Biochemist: We have a 76-residue minibinder against a bacterial DUF3630 domain-containing protein.

The target is: MRTNLEFRSSTLMANPPEDEPQGEATARFLAERLPAHGFEVEKVHAEDWGWRIQIHNEAFPLWIGCGFYPEYPDGVLCFIEPSRPFLRRWFRKIPTQATTEKLADALERIVADSGLAQDLRWWSEKENARG

The starting binder is: HRSREERQAIKDFRKLMKKLATANAEEMERLIAEHLKDRAGKPGSGGEAGRSRERFLMLLLQALRQREAAAASSSQ

Predicted complex (target, then binder):
């Protein structure tokens, strides 16, 4: 399940003002382009660690986290929540993979087509499972 | 919106993030692991914001450990 996307970009990982986390440029760049890929963005806001893109979805809460990736000075980590193939609602399991895969496709196309990113990589299933 | 305890948690987290900005990968791993260990003794503090901070730090820790393992293998 593709849920953790890493890449390098000095443009998308621009340094924030003091007291603000990195990831704003990435989050706003993605949020502006997600509607063309069929996703309605409800909100973009700062977290303590990065930036969050809340995406409209009726079945379950769906969002993207954008933060720095520590291996590189210009490293970006974008992650999709939910990161599990099923969510438990108090009377049923709700599958997530169809929706998160569509979102992953959109993210990859937006980032890859931008010309602003290098070394774009999805984490493997083994890498995802270690968390 | 935020309580004084939550504001202190945010300050502590931001101090960690500043240390990470100048740390090497080994130092980052130790700092993150130590922070997560300290937070494990304070369940429920910070609510959703606290959980998302811990989620992000866990992802970074996984990334650092995965990269360390890959680098060791390729140097053979």
């Amino acid at each position: 399940m593709r849920t953790n996307l890493e890449f390098r970009s000095s443009t998308l990982m621009a340094n924030p003002p003091e007291d603000e986390p990195q990831g704003e440029a990435t989050a706003r760049f993605l949020a502006e382009r997600l509607p063309a890929h069929g996703f309605e963005v409800e909100k973009v806001h700062a977290e303590d660690w990065g930036w969050r893109i809340q995406i409209h979805n009726e079945a379950f809460p769906l969002w993207i986290g954008c933060g720095f990736y520590p291996e590189y000075p210009d490293g970006v980590l974008c992650f999709i929540e939910p990161s599990r193939p099923f969510l438990r609602r108090w009377f049923r399991k709700i599958p997530t993979q169809a929706t998160t895969e569509k979102l992953a496709d959109a993210l990859e196309r937006i980032v890859a087509d931008s010309g602003l990113a290098q070394d774009l990589r999805w984490w493997s299933e083994k890498e995802n499972a270690r968390g | 919106h935020r309580s004084r305890e939550e504001r202190q948690a945010i300050k502590d987290f931001r101090k960690l993030m500043k240390k990470l900005a100048t740390a090497n990968a080994e130092e980052m791993e130790r700092l993150i692991a130590e922070h997560l260990k300290d937070r494990a003794g304070k369940p429920g503090s910070g609510g959703e914001a606290g959980r998302s901070r811990e989620r992000f730090l866990m992802l970074l820790l996984q990334a650092l450990r995965q990269r360390e393992a890959a680098a060791a293998s390729s140097s053979q």

How does it sit?

Structural biologist: Mostly on its third helix. Binder F56, L59, L60 and A63 cover a largely hydrophobic surface including target W49, F68, P70, F79 and W123. Binder R53, R55 and R67 form salt bridges with target D48, E81 and E6, respectively. All structures and outcomes here are computational, predicted rather than measured.

Biochemist: Call the best design so far the parent. What does the binder swap L64K do?

Structural biologist: It is strongly disfavored by the calculation. L64 rests on target P70, and the mutant cannot be placed reliably. A charged lysine probably suits that nonpolar ring poorly.

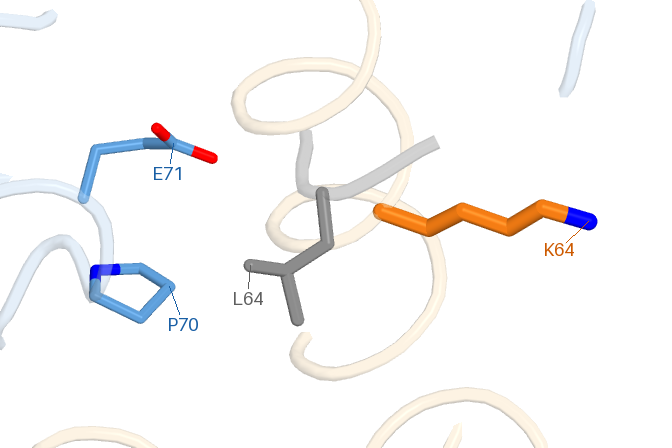
L64K overlaid on the parent's pose near target P70 and E71, with the old side chain gray, the new orange and target residues blue. In every panel, a dashed line is a polar contact in that particular model; the text follows the consensus of the predictions, so the two can differ.

Biochemist: And L60F?

Structural biologist: The predicted effect is negative. L60 lies against target F68 and P70. Phenylalanine may be too bulky there, though its placement is uncertain.

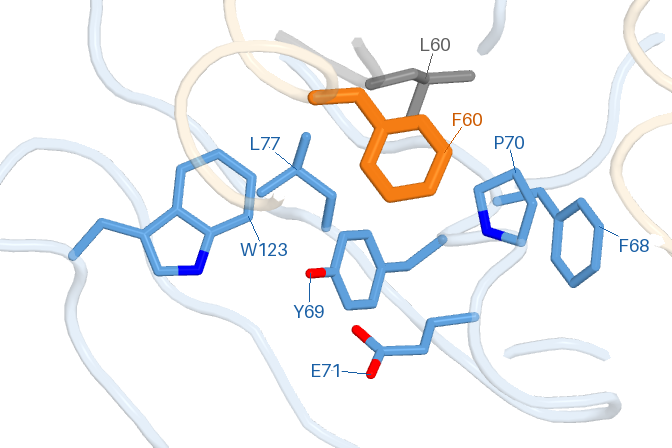
L60F beside target F68, Y69 and P70.

Biochemist: What about S52Y?

Structural biologist: This mutant is expected to be a much weaker binder. Serine touches and hydrogen-bonds to target W49. Tyrosine may disrupt that arrangement in this parent, but no dependable pose shows how.

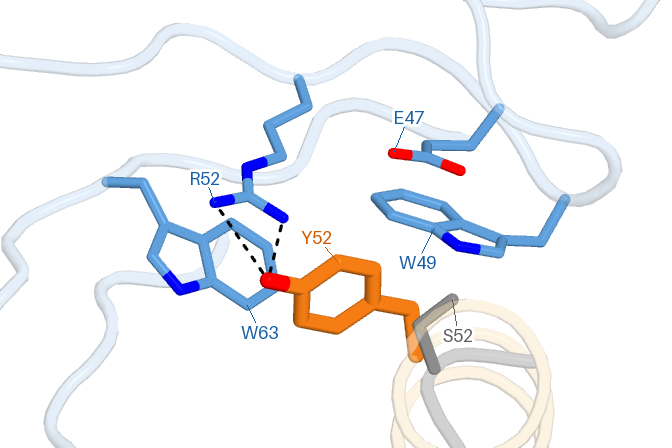
S52Y with target W49, R52 and W63.

Biochemist: How does A63R fare?

Structural biologist: The predicted effect is about neutral, so it isn't kept. Arginine retains alanine's contacts with target Y69 and W123 and adds salt bridges to E6 and E127. However, it approaches the target's positive R121, while binder F56 and L60 lose target F68. Gains and costs plausibly cancel.

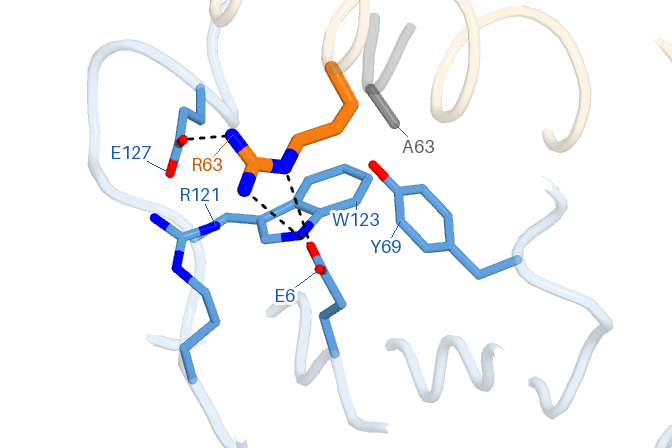
A63R among target E6, Y69, R121, W123 and E127.

Biochemist: And F56M+Q62M+R67S?

Structural biologist: The modelled interaction gets much weaker. In the parent, these positions touch target W49, W123 and E6, respectively, among others. The mutant's contacts are unresolved, and no single swap can be blamed.

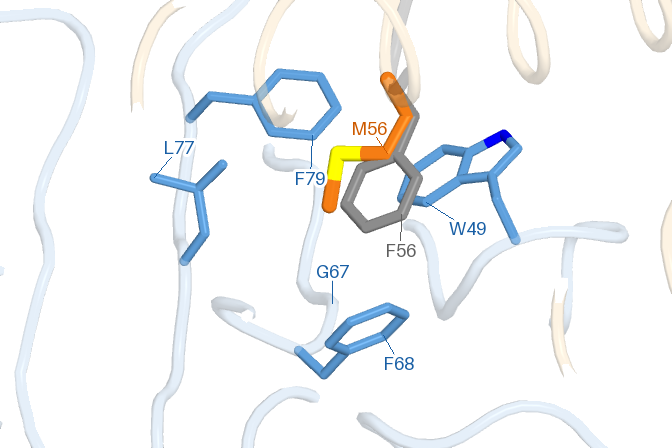
F56M overlaid on the parent's pose near target W49, G67 and F68.

Biochemist: What does L59V do?

Structural biologist: It is disfavored by the calculation. Leucine reaches target L77, F79 and W123. Valine is shorter and less suited to helices; either could matter, but the pose is unclear.

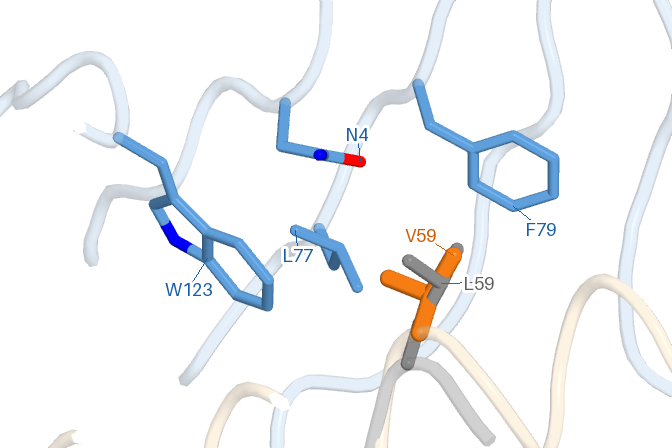
L59V with target L77, F79 and W123.

Biochemist: And F56L?

Structural biologist: The predicted effect is strongly negative. F56 lies against target W49, G67 and F68, whereas the mutant has no trustworthy placement. Hydrophobicity alone seems insufficient without the broad ring.

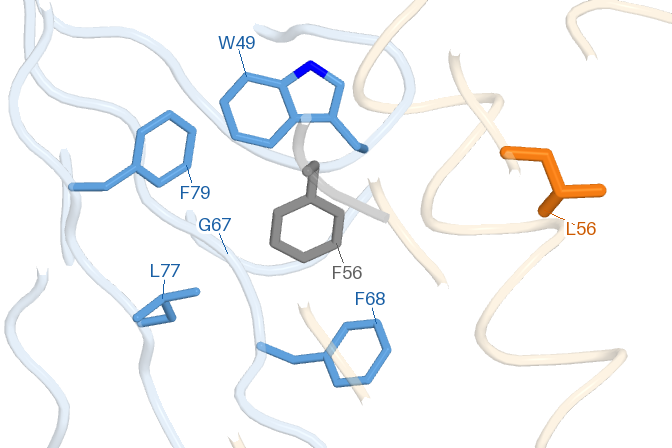
F56L on the parent's pose, beside target W49, G67 and F68.

Biochemist: What about R53H+R55Y+L60M?

Structural biologist: The mutant is expected to be a much weaker binder. The swaps remove the arginines paired with target D48 and E81 and alter the contact with F68 and P70. Lost charge pairing is a plausible cause, but the effects are inseparable and the new geometry uncertain.

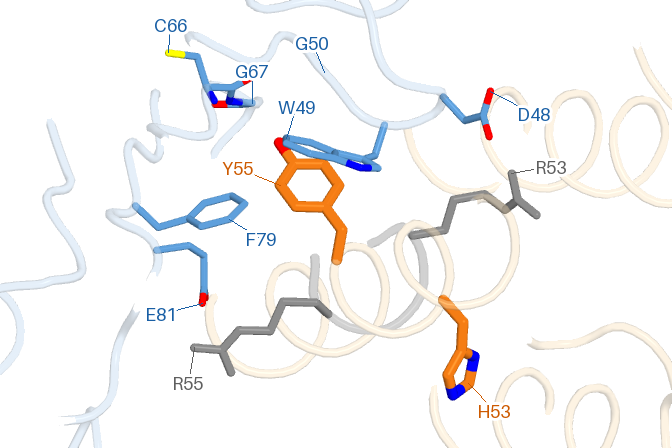
R55Y and R53H on the parent's pose, near target D48, W49, F79 and E81.

Biochemist: How about S52F?

Structural biologist: The calculation strongly disfavors it. Phenylalanine cannot make serine's hydrogen bond to target W49 and needs more room, which this parent may lack. No reliable pose settles the question.

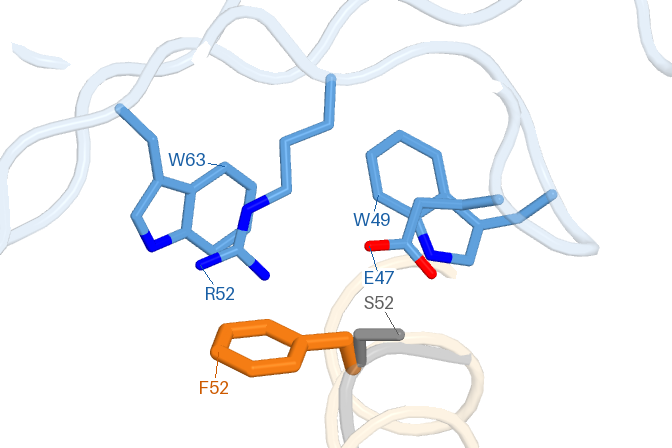
S52F on the parent's pose, with target W49, R52 and W63.

Biochemist: And H35F?

Structural biologist: The predicted effect is positive, and this becomes the parent. Neither residue at this second-helix position steadily touches the target, and binder R53 loses some packing against target D48. The contacts don't explain the gain.

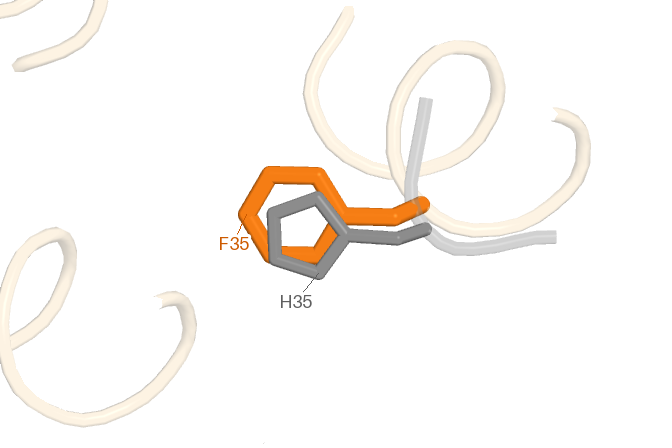
H35F, with no target residue close enough to draw.

Biochemist: What does K11R do?

Structural biologist: The modelled interaction is essentially unchanged, so the parent stays. Neither side chain holds a target contact from this first-helix position, although binder R67 gains a salt bridge to target E71.

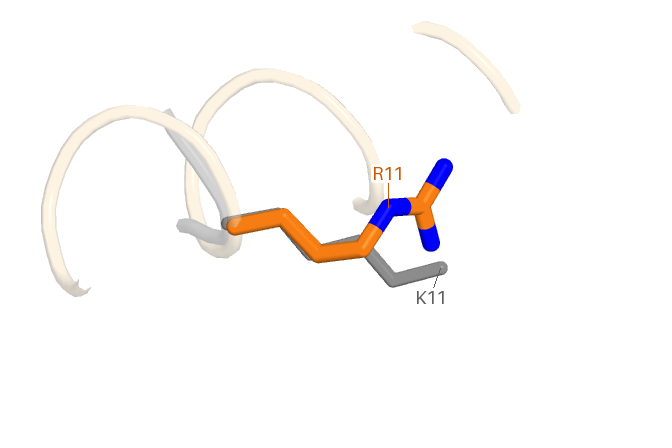
K11R, with no target residue in drawing range.

Biochemist: And M58E?

Structural biologist: The calculation is indifferent, and the swap is dropped. Position 58 has no steady target contact either way. Changes elsewhere may balance: binder I10 replaces F13 against target D48, for example, and contacts shift from target F68 toward Y69 and E71.

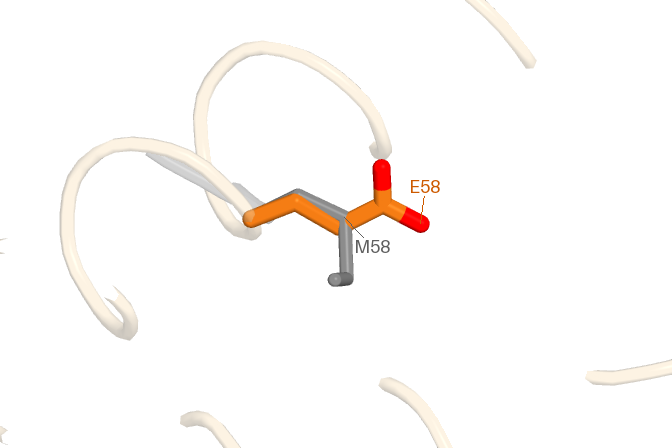
M58E, with no target residue near enough to show.

Biochemist: What about F56D?

Structural biologist: The modelled interaction gets far weaker. In this parent, F56 touches target W49, G67, F68 and F79. The mutant's pose is unresolved, but aspartate would probably sacrifice that packing and bury a charge.

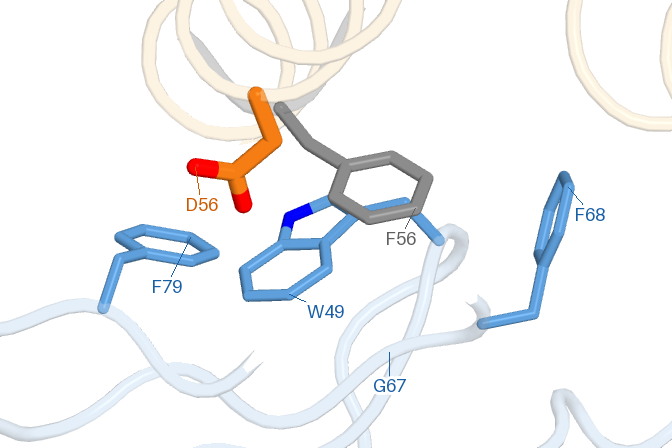
F56D on the parent's pose, among target W49, G67, F68 and F79.

Biochemist: How does R67A fare?

Structural biologist: The predicted effect is roughly neutral, so R67 stays. Alanine still touches target E71 but loses the salt bridge to E6 and hydrogen bond to Y69. Relief from repulsion by target R121 may compensate.

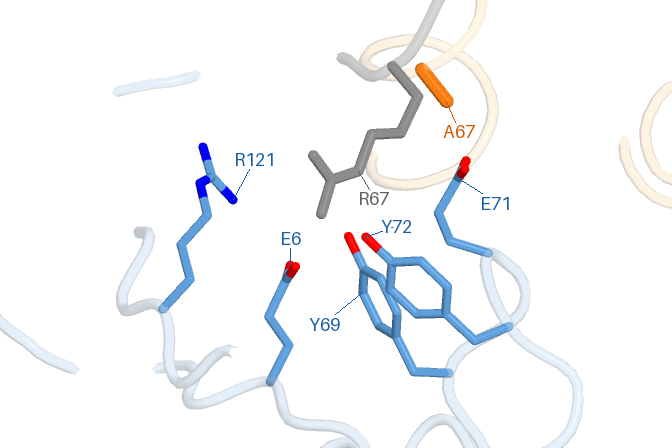
R67A with target E6, Y69, E71 and R121.

Biochemist: And F13S+S52Y+Q62F?

Structural biologist: This mutant is expected to be a much stronger binder and becomes the parent. Where F13 touches target D48 and W49, S13 touches and hydrogen-bonds to D48. Y52 gives up serine's hydrogen bond but spreads across target W49, R52 and W63. F62 keeps target W123 and exchanges R130 and G131 for E125 and N128. Binder M17 also gains target W49.

S52Y alone is strongly disfavored in the starting design, so context matters. Perhaps shrinking F13 makes room around target W49 for tyrosine, but no mutant isolates that, and H35F is now present too.

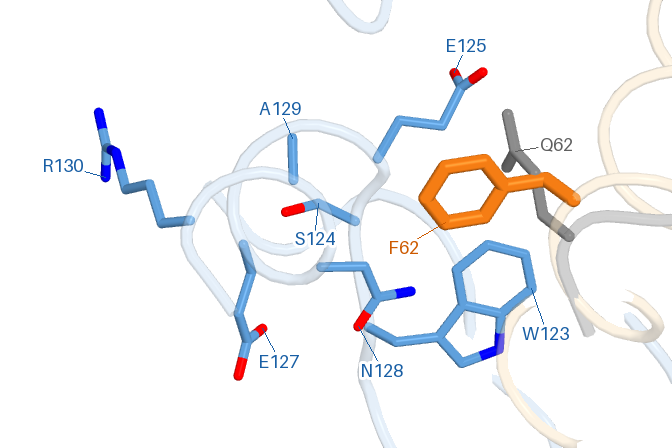
Q62F beside target W123, E125 and N128.

Biochemist: What does K11R do in this parent?

Structural biologist: It is favored by the calculation and is kept. Lysine has no steady contact, whereas arginine lies against target D19. Binder I10 gains target D19, E20 and P21, while binder S13 loses some contact with target D48 and binder M17 leaves target W49. Since this swap is neutral in the earlier parent, the intervening swaps may position the first helix to reach this acidic loop.

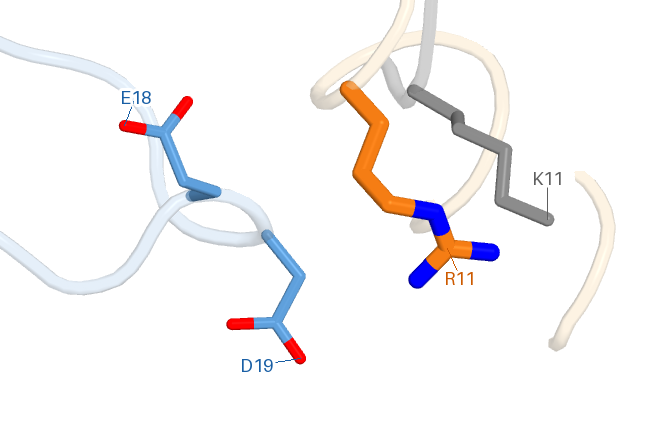
K11R near target E18 and D19, with the old binder overlaid on the new pose.

Biochemist: Which design comes out best overall?

Structural biologist: K11R+F13S+H35F+S52Y+Q62F, which is expected to bind much more strongly than the start and has a confidently predicted interface.

Its sequence is: HRSREERQAIRDSRKLMKKLATANAEEMERLIAEFLKDRAGKPGSGGEAGRYRERFLMLLLFALRQREAAAASSSQ

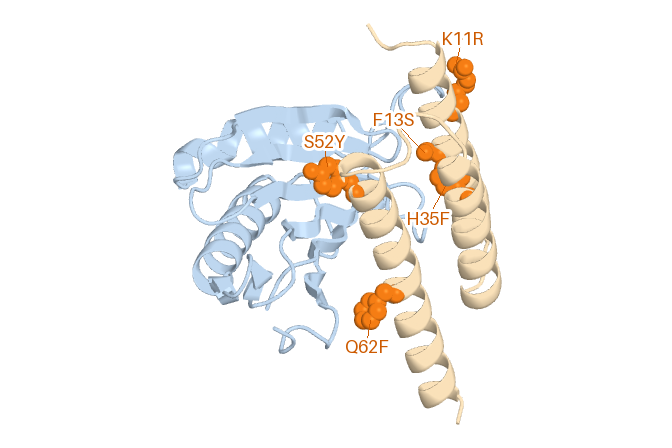
The final complex, with the target pale blue, the binder pale orange and changed side chains as orange spheres.

Biochemist: So what does this target want from a binder?

Structural biologist: The predictions favor a closely fitted hydrophobic center: aromatic F56 against target W49 and F79, L59 against target F79 and W123, and leucines at 60 and 64, both of which start against target P70. Around it, they favor positive side chains facing acids, with binder R53 paired to target D48 and binder R55 to target E81 and E125. In the final model, binder I10, R11, R14 and K18 also engage the target's acidic loop around E18 and D19.

Y52 and F62 are favored as a set with the small, polar S13, and R11 only once that set is present. F35 is favored without a clear interface explanation. Binder positions 58, 63 and 67 tolerate the single swaps tried, and extra salt bridges don't guarantee a gain. The predictions argue against replacing the ring at 56, shortening 59, enlarging 60, putting lysine at 64, or adding an aromatic at 52 on its own.